A helical minibinder against the SOS inhibitor PsiB

A phenylalanine juts from a helix of PsiB, the conjugation system SOS inhibitor of Enterobacteriaceae, and both helices of a 63-residue minibinder gather around its ring. Every structure described here is computed, and each verdict on binding is derived from those models rather than measured.

Target sequence: MKTEYTPEYLARMTAGDFEECREAGHEFRRDLTHAVMVMLSIPDSWVMNGEYNGEFGGLFPVQVRFAPLHGRFRFALCSPGEISDRWLLLLISADGRSVTCVRDCPQFEPEMFSAALRLAATLDDEGYNLCYILAILTGEGVV

Starting binder: SKKEELEKFREQADRLFEKADELYDRVEKGEIDEDLADDVENFKDQFQRAHDKFKKFVKSLQQ

Predicted starting complex, target first:
């Protein structure tokens, strides 16, 4: 009669509610990633893939990949989180060994990010090497 | 604007996840009582309301 509200019962109720919140949290972050993707404008020939990693490492970037499959590089747009309090647009070489931050913004700037993606696509289509593309994207061109 | 609304929702989500971490820490420390149970239930309601508003925002982006 008096055992329904034991500390053990309350612990089970609380754990159940918390697990529901954890699952809803994953859904919220997936929806957030989707909203970011909807607000980006990329070339029609490109594929955009949003990723959310719910494990250690905290908050996770949206990744945007070039189409066709054999692109020389890809981008990752990383939202603020435990690693950085800024939005980071990263260009990643095909072998994954080179990672360059080409945009670094305190706020979500979809027009700026989209413009950088389209500029990179144009330069890639024209056959410029990756070093030149990076120089143009970062504004560290000719010295 | 739409990008400003996204930022507000992102910041709100971050605060809710921080609160969730605090509540989880209390559970792991064995600080489980009726006050914690109430706080978790209130958080669940707060989270649902925030997420519902965000879903409406996301739909508005697709129109």
């Amino acid at each position: 009669m008096k055992t329904e509200y034991t500390p053990e019962y309350l612990a089970r109720m609380t754990a159940g509610d918390f697990e529901e919140c954890r699952e809803a949290g994953h859904e919220f972050r997936r929806d957030l990633t989707h909203a970011v993707m909807v607000m980006l404008s990329i070339p029609d020939s490109w594929v955009m893939n949003g990723e959310y990693n719910g494990e250690f490492g905290g908050l996770f970037p949206v990744q945007v990949r070039f189409a066709p499959l054999h692109g020389r590089f890809r981008f990752a747009l990383c939202s603020p989180g435990e690693i950085s309090d800024r939005w980071l647009l990263l260009l990643i070489s095909a072998d994954g060994r080179s990672v360059t931050c080409v945009r670094d913004c305190p706020q979500f700037e979809p027009e700026m990010f989209s413009a950088a993606l389209r500029l990179a696509a144009t330069l890639d289509d024209e056959g410029y090497n990756l070093c030149y593309i990076l120089a143009i994207l970062t504004g560290e061109g000719v010295v | 604007s739409k990008k400003e609304e996204l930022e507000k929702f992102r910041e709100q989500a971050d605060r809710l996840f921080e609160k969730a971490d605090e509540l989880y820490d209390r559970v792991e420390k064995g600080e489980i009582d009726e006050d914690l149970a109430d706080d978790v239930e209130n958080f669940k309601d707060q989270f649902q309301r925030a997420h519902d508003k965000f879903k409406k925002f996301v739909k508005s982006l697709q129109q």

The ring is target F28, surrounded by binder A13, F47, H51 and F54. To one side, the binder's first helix lays L6 and R10 against a patch containing target L32, M39, W87 and F108. To the other, the binder's hairpin end covers target T14 and F18. Each mutant is compared with its parent, the best design so far.

The first mutant, L to F at position 36 with F to M at position 54, seems to diminish predicted affinity greatly. In the parent, these second-helix residues lie far apart, L36 against target T14 and F54 against target F28, D31 and L32. The mutant cannot be placed reliably on the target, so neither change can be singled out.

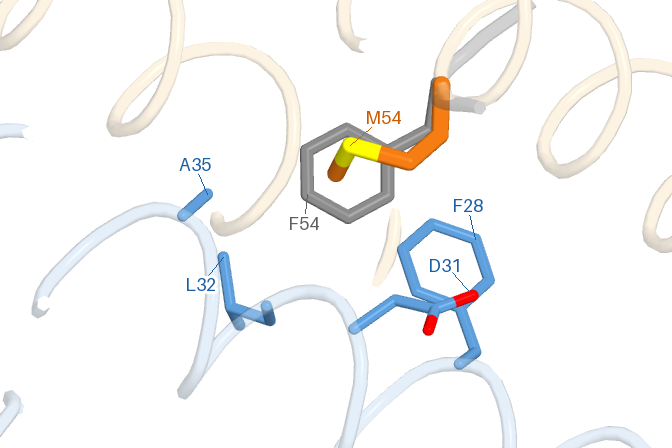
F to M at position 54, overlaid on the parent's pose near target F28, D31 and L32, with the old side chain gray, the new orange and target residues blue. Throughout, dashed lines are the polar contacts of just the one model drawn; a bond that most other predictions lack is treated as absent in the text.

The mutant with R to F at position 10 and V to K at position 58 looks like a long step backward in the model. Binder R10 rests on target L32, P80 and W87, while V58 grazes target D31, H34 and A35. No dependable binding mode emerges to reveal which change is responsible, and both are dropped.

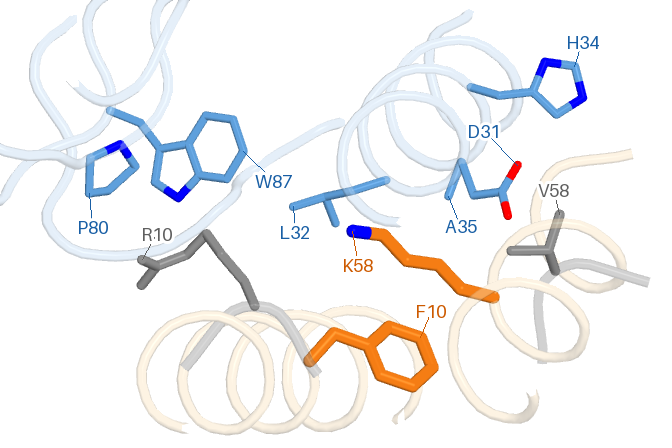
R to F at position 10 and V to K at position 58, overlaid on the parent's pose near target H34, P80 and W87.

For binding to the target, V to F at position 27 is predicted to be highly beneficial. Valine, near the end of the first helix, scarcely reaches target T14, whereas phenylalanine lies against target T14, A15 and F18. The larger ring probably buries nonpolar surface that valine leaves open. This mutant becomes the parent.

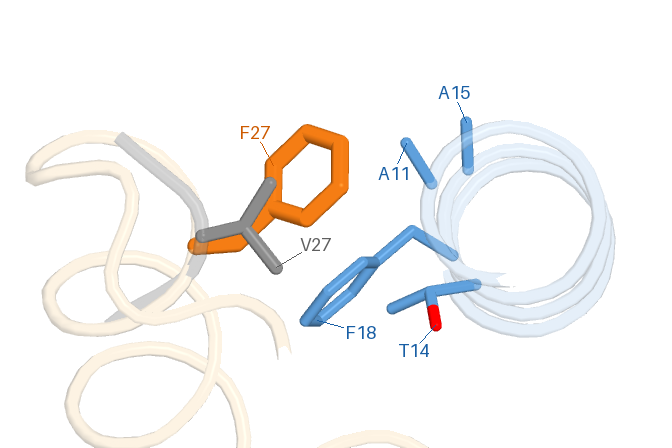
V to F at position 27, with target T14, A15 and F18.

In terms of modelled binding, L to G at position 6 makes the binder far inferior to the parent. Leucine touches target M39 and F108, while glycine holds no lasting contact. Removing the side chain probably uncovers this hydrophobic patch, and glycine's flexibility may also loosen the helix.

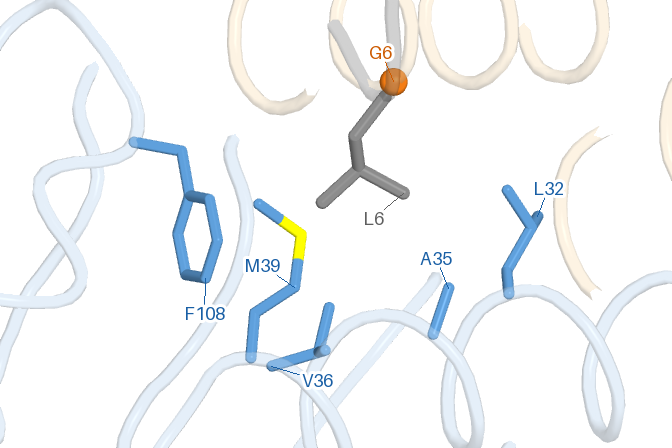
L to G at position 6, with target M39 and F108.

The binder carrying L to Y at position 6 and E to N at position 7 outperforms the parent in predicted binding. Tyrosine keeps leucine's contacts, adds target L32, A35, V36 and W87, and hydrogen bonds to the L32 backbone. Asparagine retains glutamate's bond to the target F108 backbone and trades one with target W87 for one with Q107. Tyrosine plausibly suits a nonpolar hollow with a polar backbone group within reach, although the two changes are not separated. Both are carried forward.

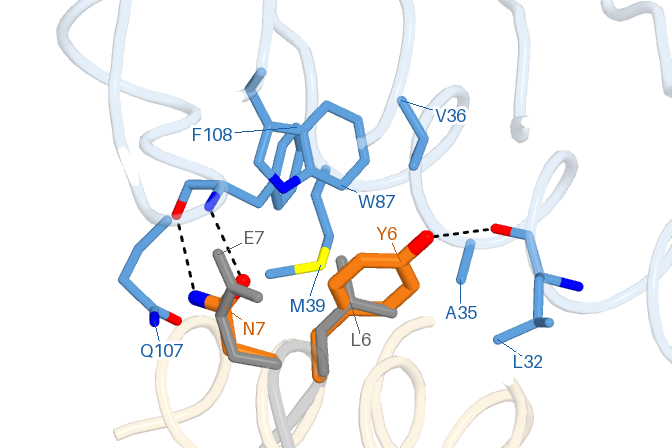
L to Y at position 6 and E to N at position 7, with target L32, W87, Q107 and F108.

Compared with the parent, the binder carrying Y to D at position 24 and Q to L at position 62 shows essentially unchanged computed affinity. Aspartate still touches target F18 and adds a salt bridge to R22, while leucine, like glutamine, meets target V38. Two hydrogen bonds to target Q107 disappear elsewhere, perhaps offsetting the bridge. The parent stays.

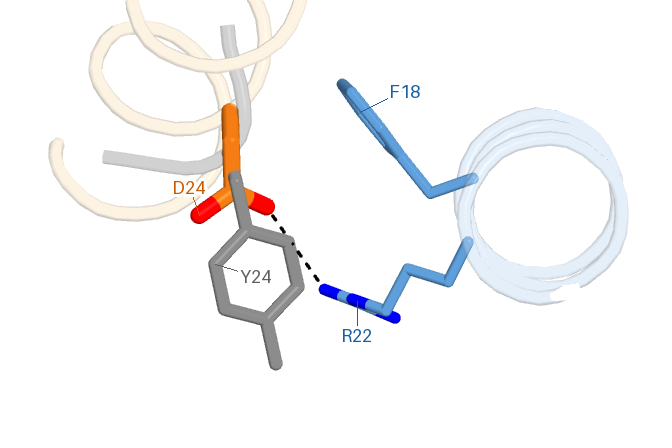
Y to D at position 24, with target F18 and R22.

Y to F at position 24 seems to leave predicted affinity intact. Either ring rests on target F18, suggesting that the hydroxyl contributes little. Tyrosine is retained.

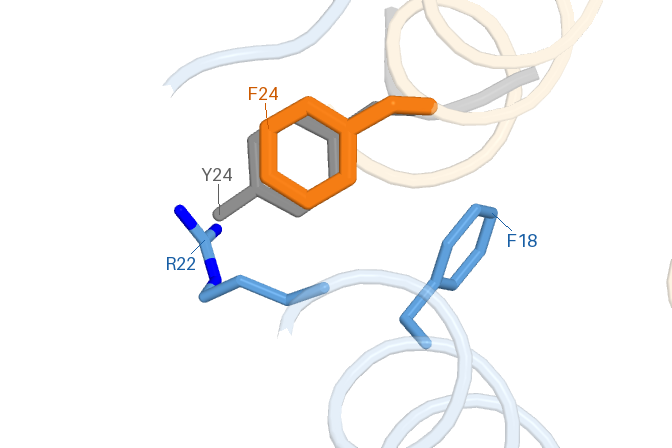
Y to F at position 24, with target F18 and R22.

The mutant with L to I at position 23 looks like a wash in the model. Both isomers contact target F18 from the first helix, and this contact is apparently indifferent to where the side chain branches.

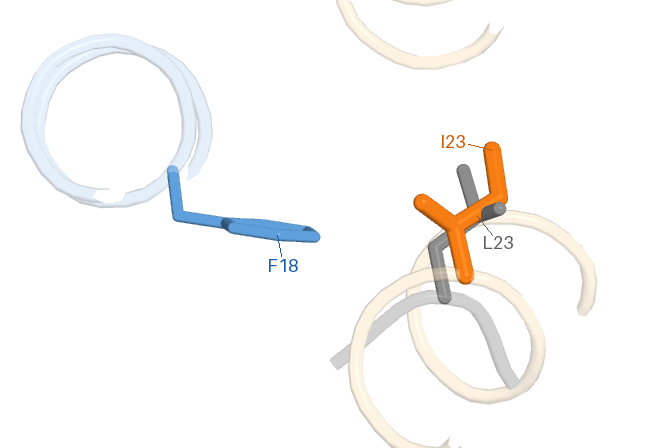
L to I at position 23, with target F18.

For binding to the target, A to M at position 13 with Q to W at position 62 is predicted to be harmful. Methionine adds target L32 to alanine's contact with F28, and tryptophan adds target H34 to glutamine's contact with V38. However, binder F17 loses target F28 and L32, and binder N7 loses its bond to target Q107. Methionine may displace the ring one turn along the helix, though tryptophan could share the blame.

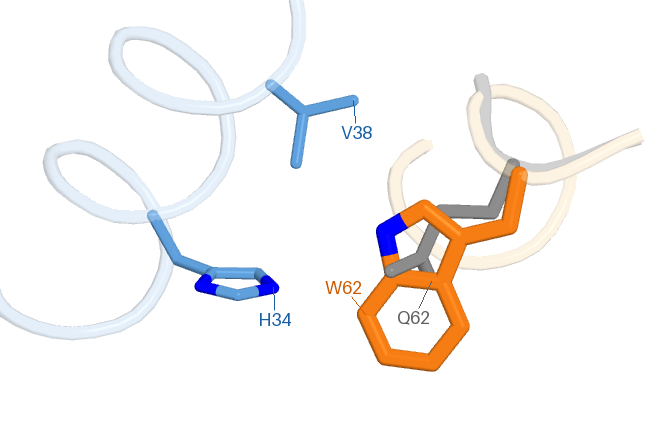
Q to W at position 62, with target H34 and V38.

In terms of expected binding, A to W at position 20 puts the binder on par with the parent. Alanine touches target F56, and the indole reaches F18 as well. Contacts with target E27, F28 and Q107 are lost elsewhere, which may cancel the added packing. Alanine stays.

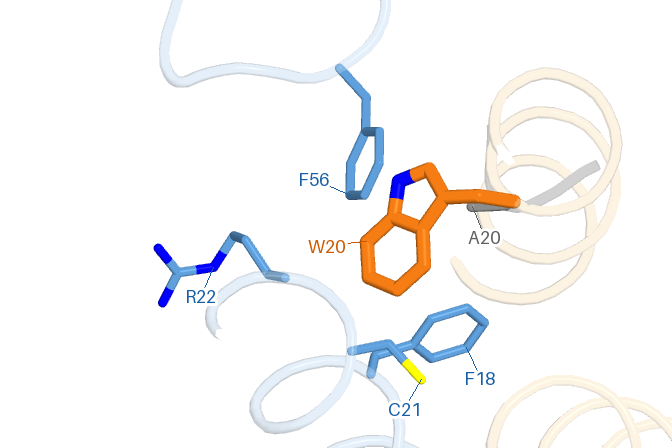
A to W at position 20, with target F18 and F56.

The binder carrying Y to I at position 6 and H to Y at position 51 falls far below the parent in predicted binding. The new Y51 reproduces histidine's packing against target E27 and F28 and its hydrogen bond to D31. Isoleucine gives up target L32, backbone bond included, and W87, while neighbouring binder N7 loses target F108. The contacts thus point toward position 6, without clearing position 51.

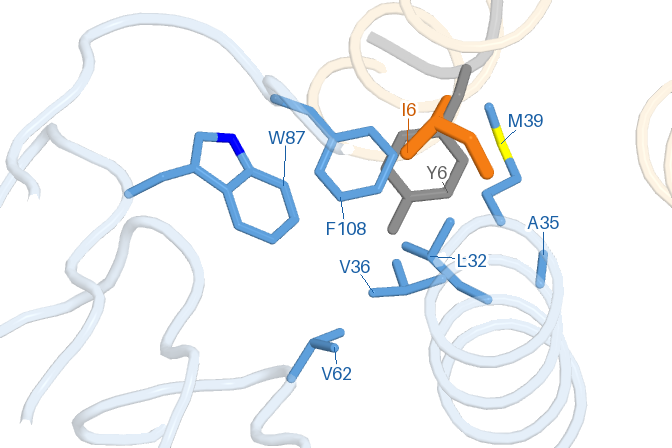
Y to I at position 6, with target L32, M39, W87 and F108.

Compared with the parent, the binder carrying E to D at position 11 shows no real change in modelled affinity. The shorter acid loses glutamate's hydrogen bond to target Q107, so that bond appears dispensable, as is common where water can substitute for a polar partner.

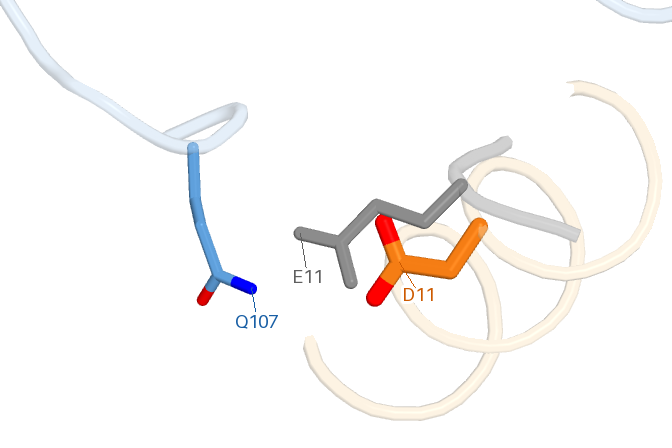
E to D at position 11, with target Q107.

K to M at position 3 seems to preserve predicted affinity. Methionine gives up lysine's salt bridge to target E109 but lies against both E109 and P110. An ion pair at the tip of the first helix is presumably worth little more than the packing that replaces it.

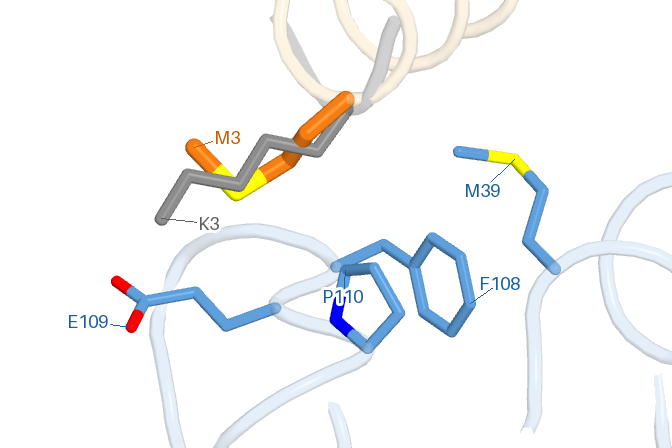
K to M at position 3, with target E109 and P110.

The mutant with E to M at position 34 looks like a draw in the model. At the start of the second helix, methionine keeps glutamate's contact with target L10 and adds Y5. This contact may be too peripheral to matter, and the parent is kept.

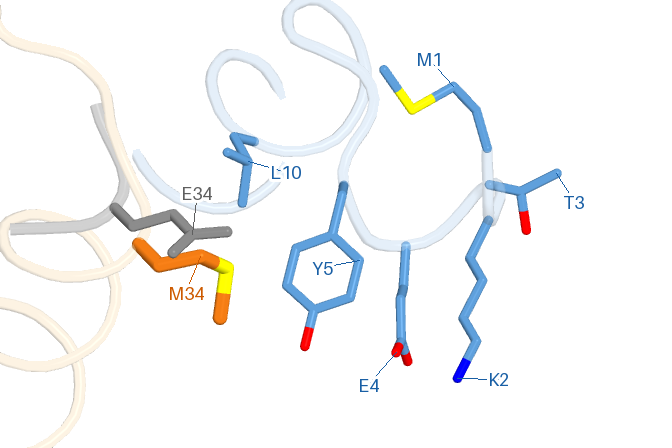
E to M at position 34, with target Y5 and L10.

For binding to the target, Y to V at position 6 with E to S at position 11 is predicted to be very harmful. Of tyrosine's partners, valine retains only target M39 and F108. Serine loses the bond to target Q107, but aspartate loses it too without penalty, so the shrunken side chain at position 6 is the likelier cause.

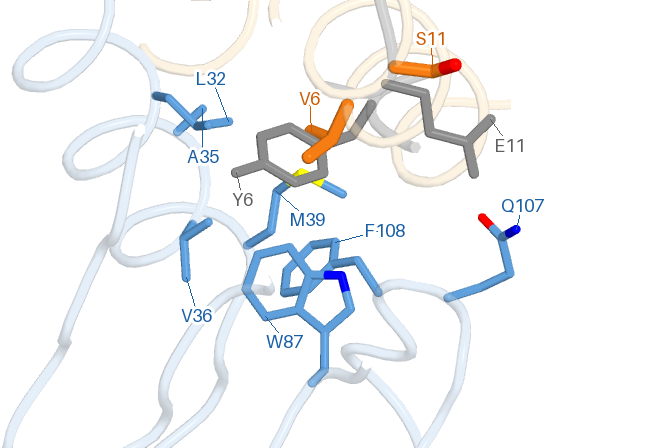
Y to V at position 6 and E to S at position 11, with target L32, M39, Q107 and F108.

In terms of computed binding, D to W at position 21 with A to S at position 37 leaves the binder level with the parent. Aspartate only brushes target G57, and tryptophan finds no steady partner. Serine, like alanine, skims the surface around target L10 and T14. Bulk apparently offers nothing without a surface to rest on.

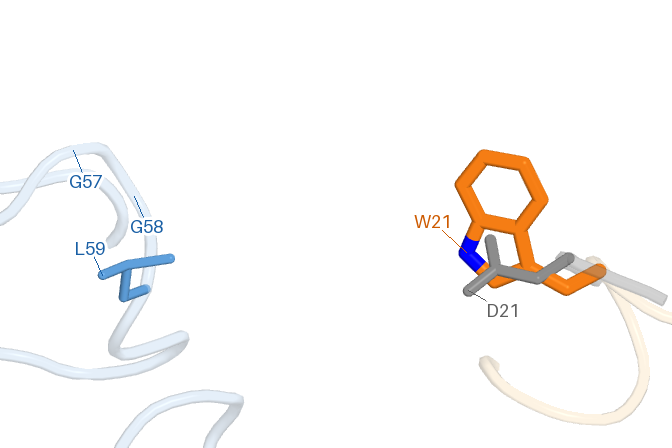
D to W at position 21, with target G57, G58 and L59.

The binder carrying L to V at position 36 and K to I at position 55 matches the parent in predicted binding. Valine meets target F18, whereas leucine has no stable contact in this parent. Isoleucine exchanges lysine's salt bridge with target E27 for packing against D31. Elsewhere a bridge to target R29 forms and bonds to Q107 lapse, so gains and losses may balance.

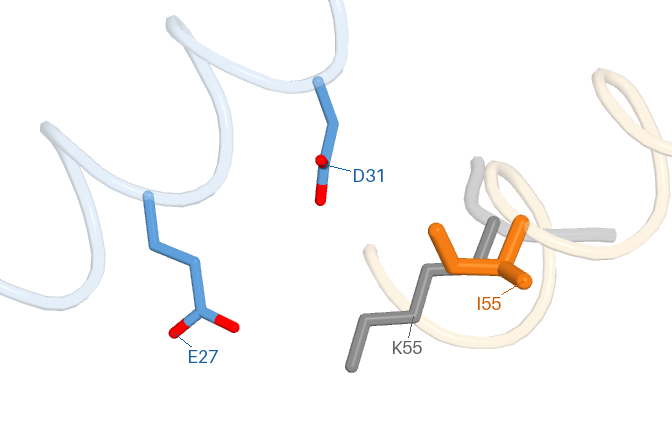
K to I at position 55, with target E27 and D31.

Compared with the parent, the binder carrying R to Y at position 10 and F to L at position 47 shows a gain in predicted affinity. Tyrosine keeps arginine's contacts with target L32, P80 and W87, adds V62 and S79, and hydrogen bonds to S79 and the P80 backbone. Leucine stays on target A24 and F28 while exchanging G25 for C21, and binder A50 now reaches target F28. A ring with a polar tip plausibly suits this target loop, but neither change is tested alone. Both are kept.

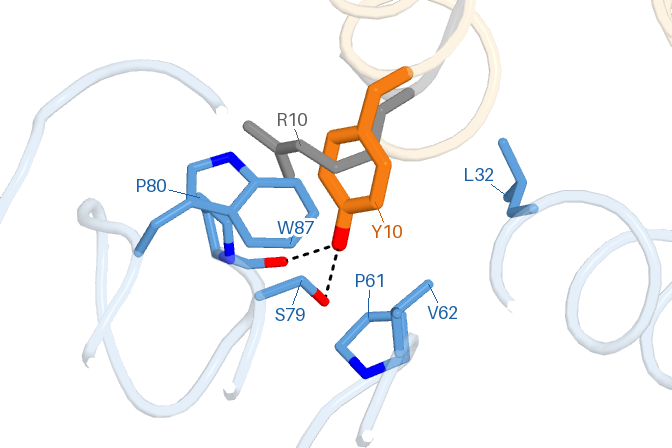
R to Y at position 10, with target V62, S79, P80 and W87.

A to H at position 37 seems to leave modelled affinity as it is. Histidine settles against target L10, which alanine only grazes. Meanwhile binder E41 comes close to target D17, and repulsion between these acids may offset the contact. Alanine is retained.

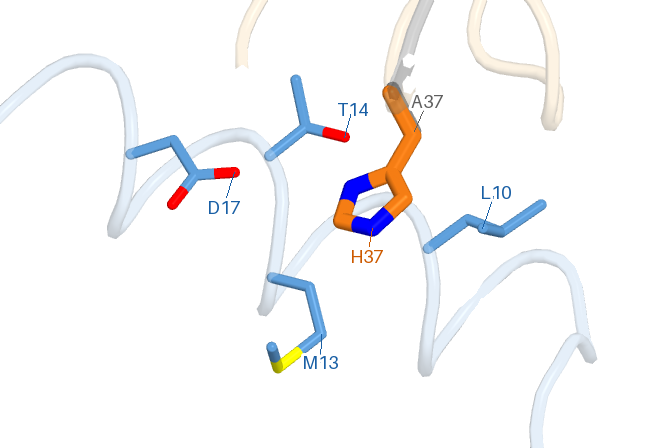
A to H at position 37, with target L10, M13, T14 and D17.

The best design overall carries Y6, N7, Y10, F27 and L47. It is predicted to bind far better than the starting binder, and its interface is modelled with confidence.

Final binder: SKKEEYNKFYEQADRLFEKADELYDRFEKGEIDEDLADDVENFKDQLQRAHDKFKKFVKSLQQ

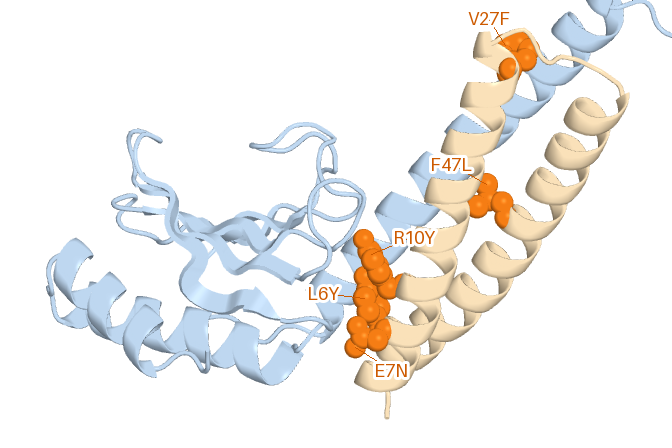
The final complex, with the target pale blue, the binder pale orange and side chains that differ from the start as orange spheres.

The predictions favor aromatic side chains at three places on the binder's first helix. Position 27 prefers phenylalanine over valine to cover target T14, A15 and F18, the only gain traced to a single change. Positions 6 and 10 appear to want tyrosine, whose ring packs against target L32 and W87 while its hydroxyl can bond to the target backbone. These tyrosines are favored together with N7 and L47, respectively. Binder A13, F17, L47, A50, H51 and F54 enclose target F28, and binder K44 pairs with target D17 and E20.

The predictions argue against glycine or beta-branched residues at binder position 6, and against the pairings M13 with W62, F36 with M54, and F10 with K58. The changes tried at binder positions 3, 11, 20, 21, 23, 24, 34, 37 and 55 make little difference. Single salt bridges and extra contacts at the rim seem to count for less in the models than rings that cover the target's nonpolar patches and satisfy the polar groups beside them.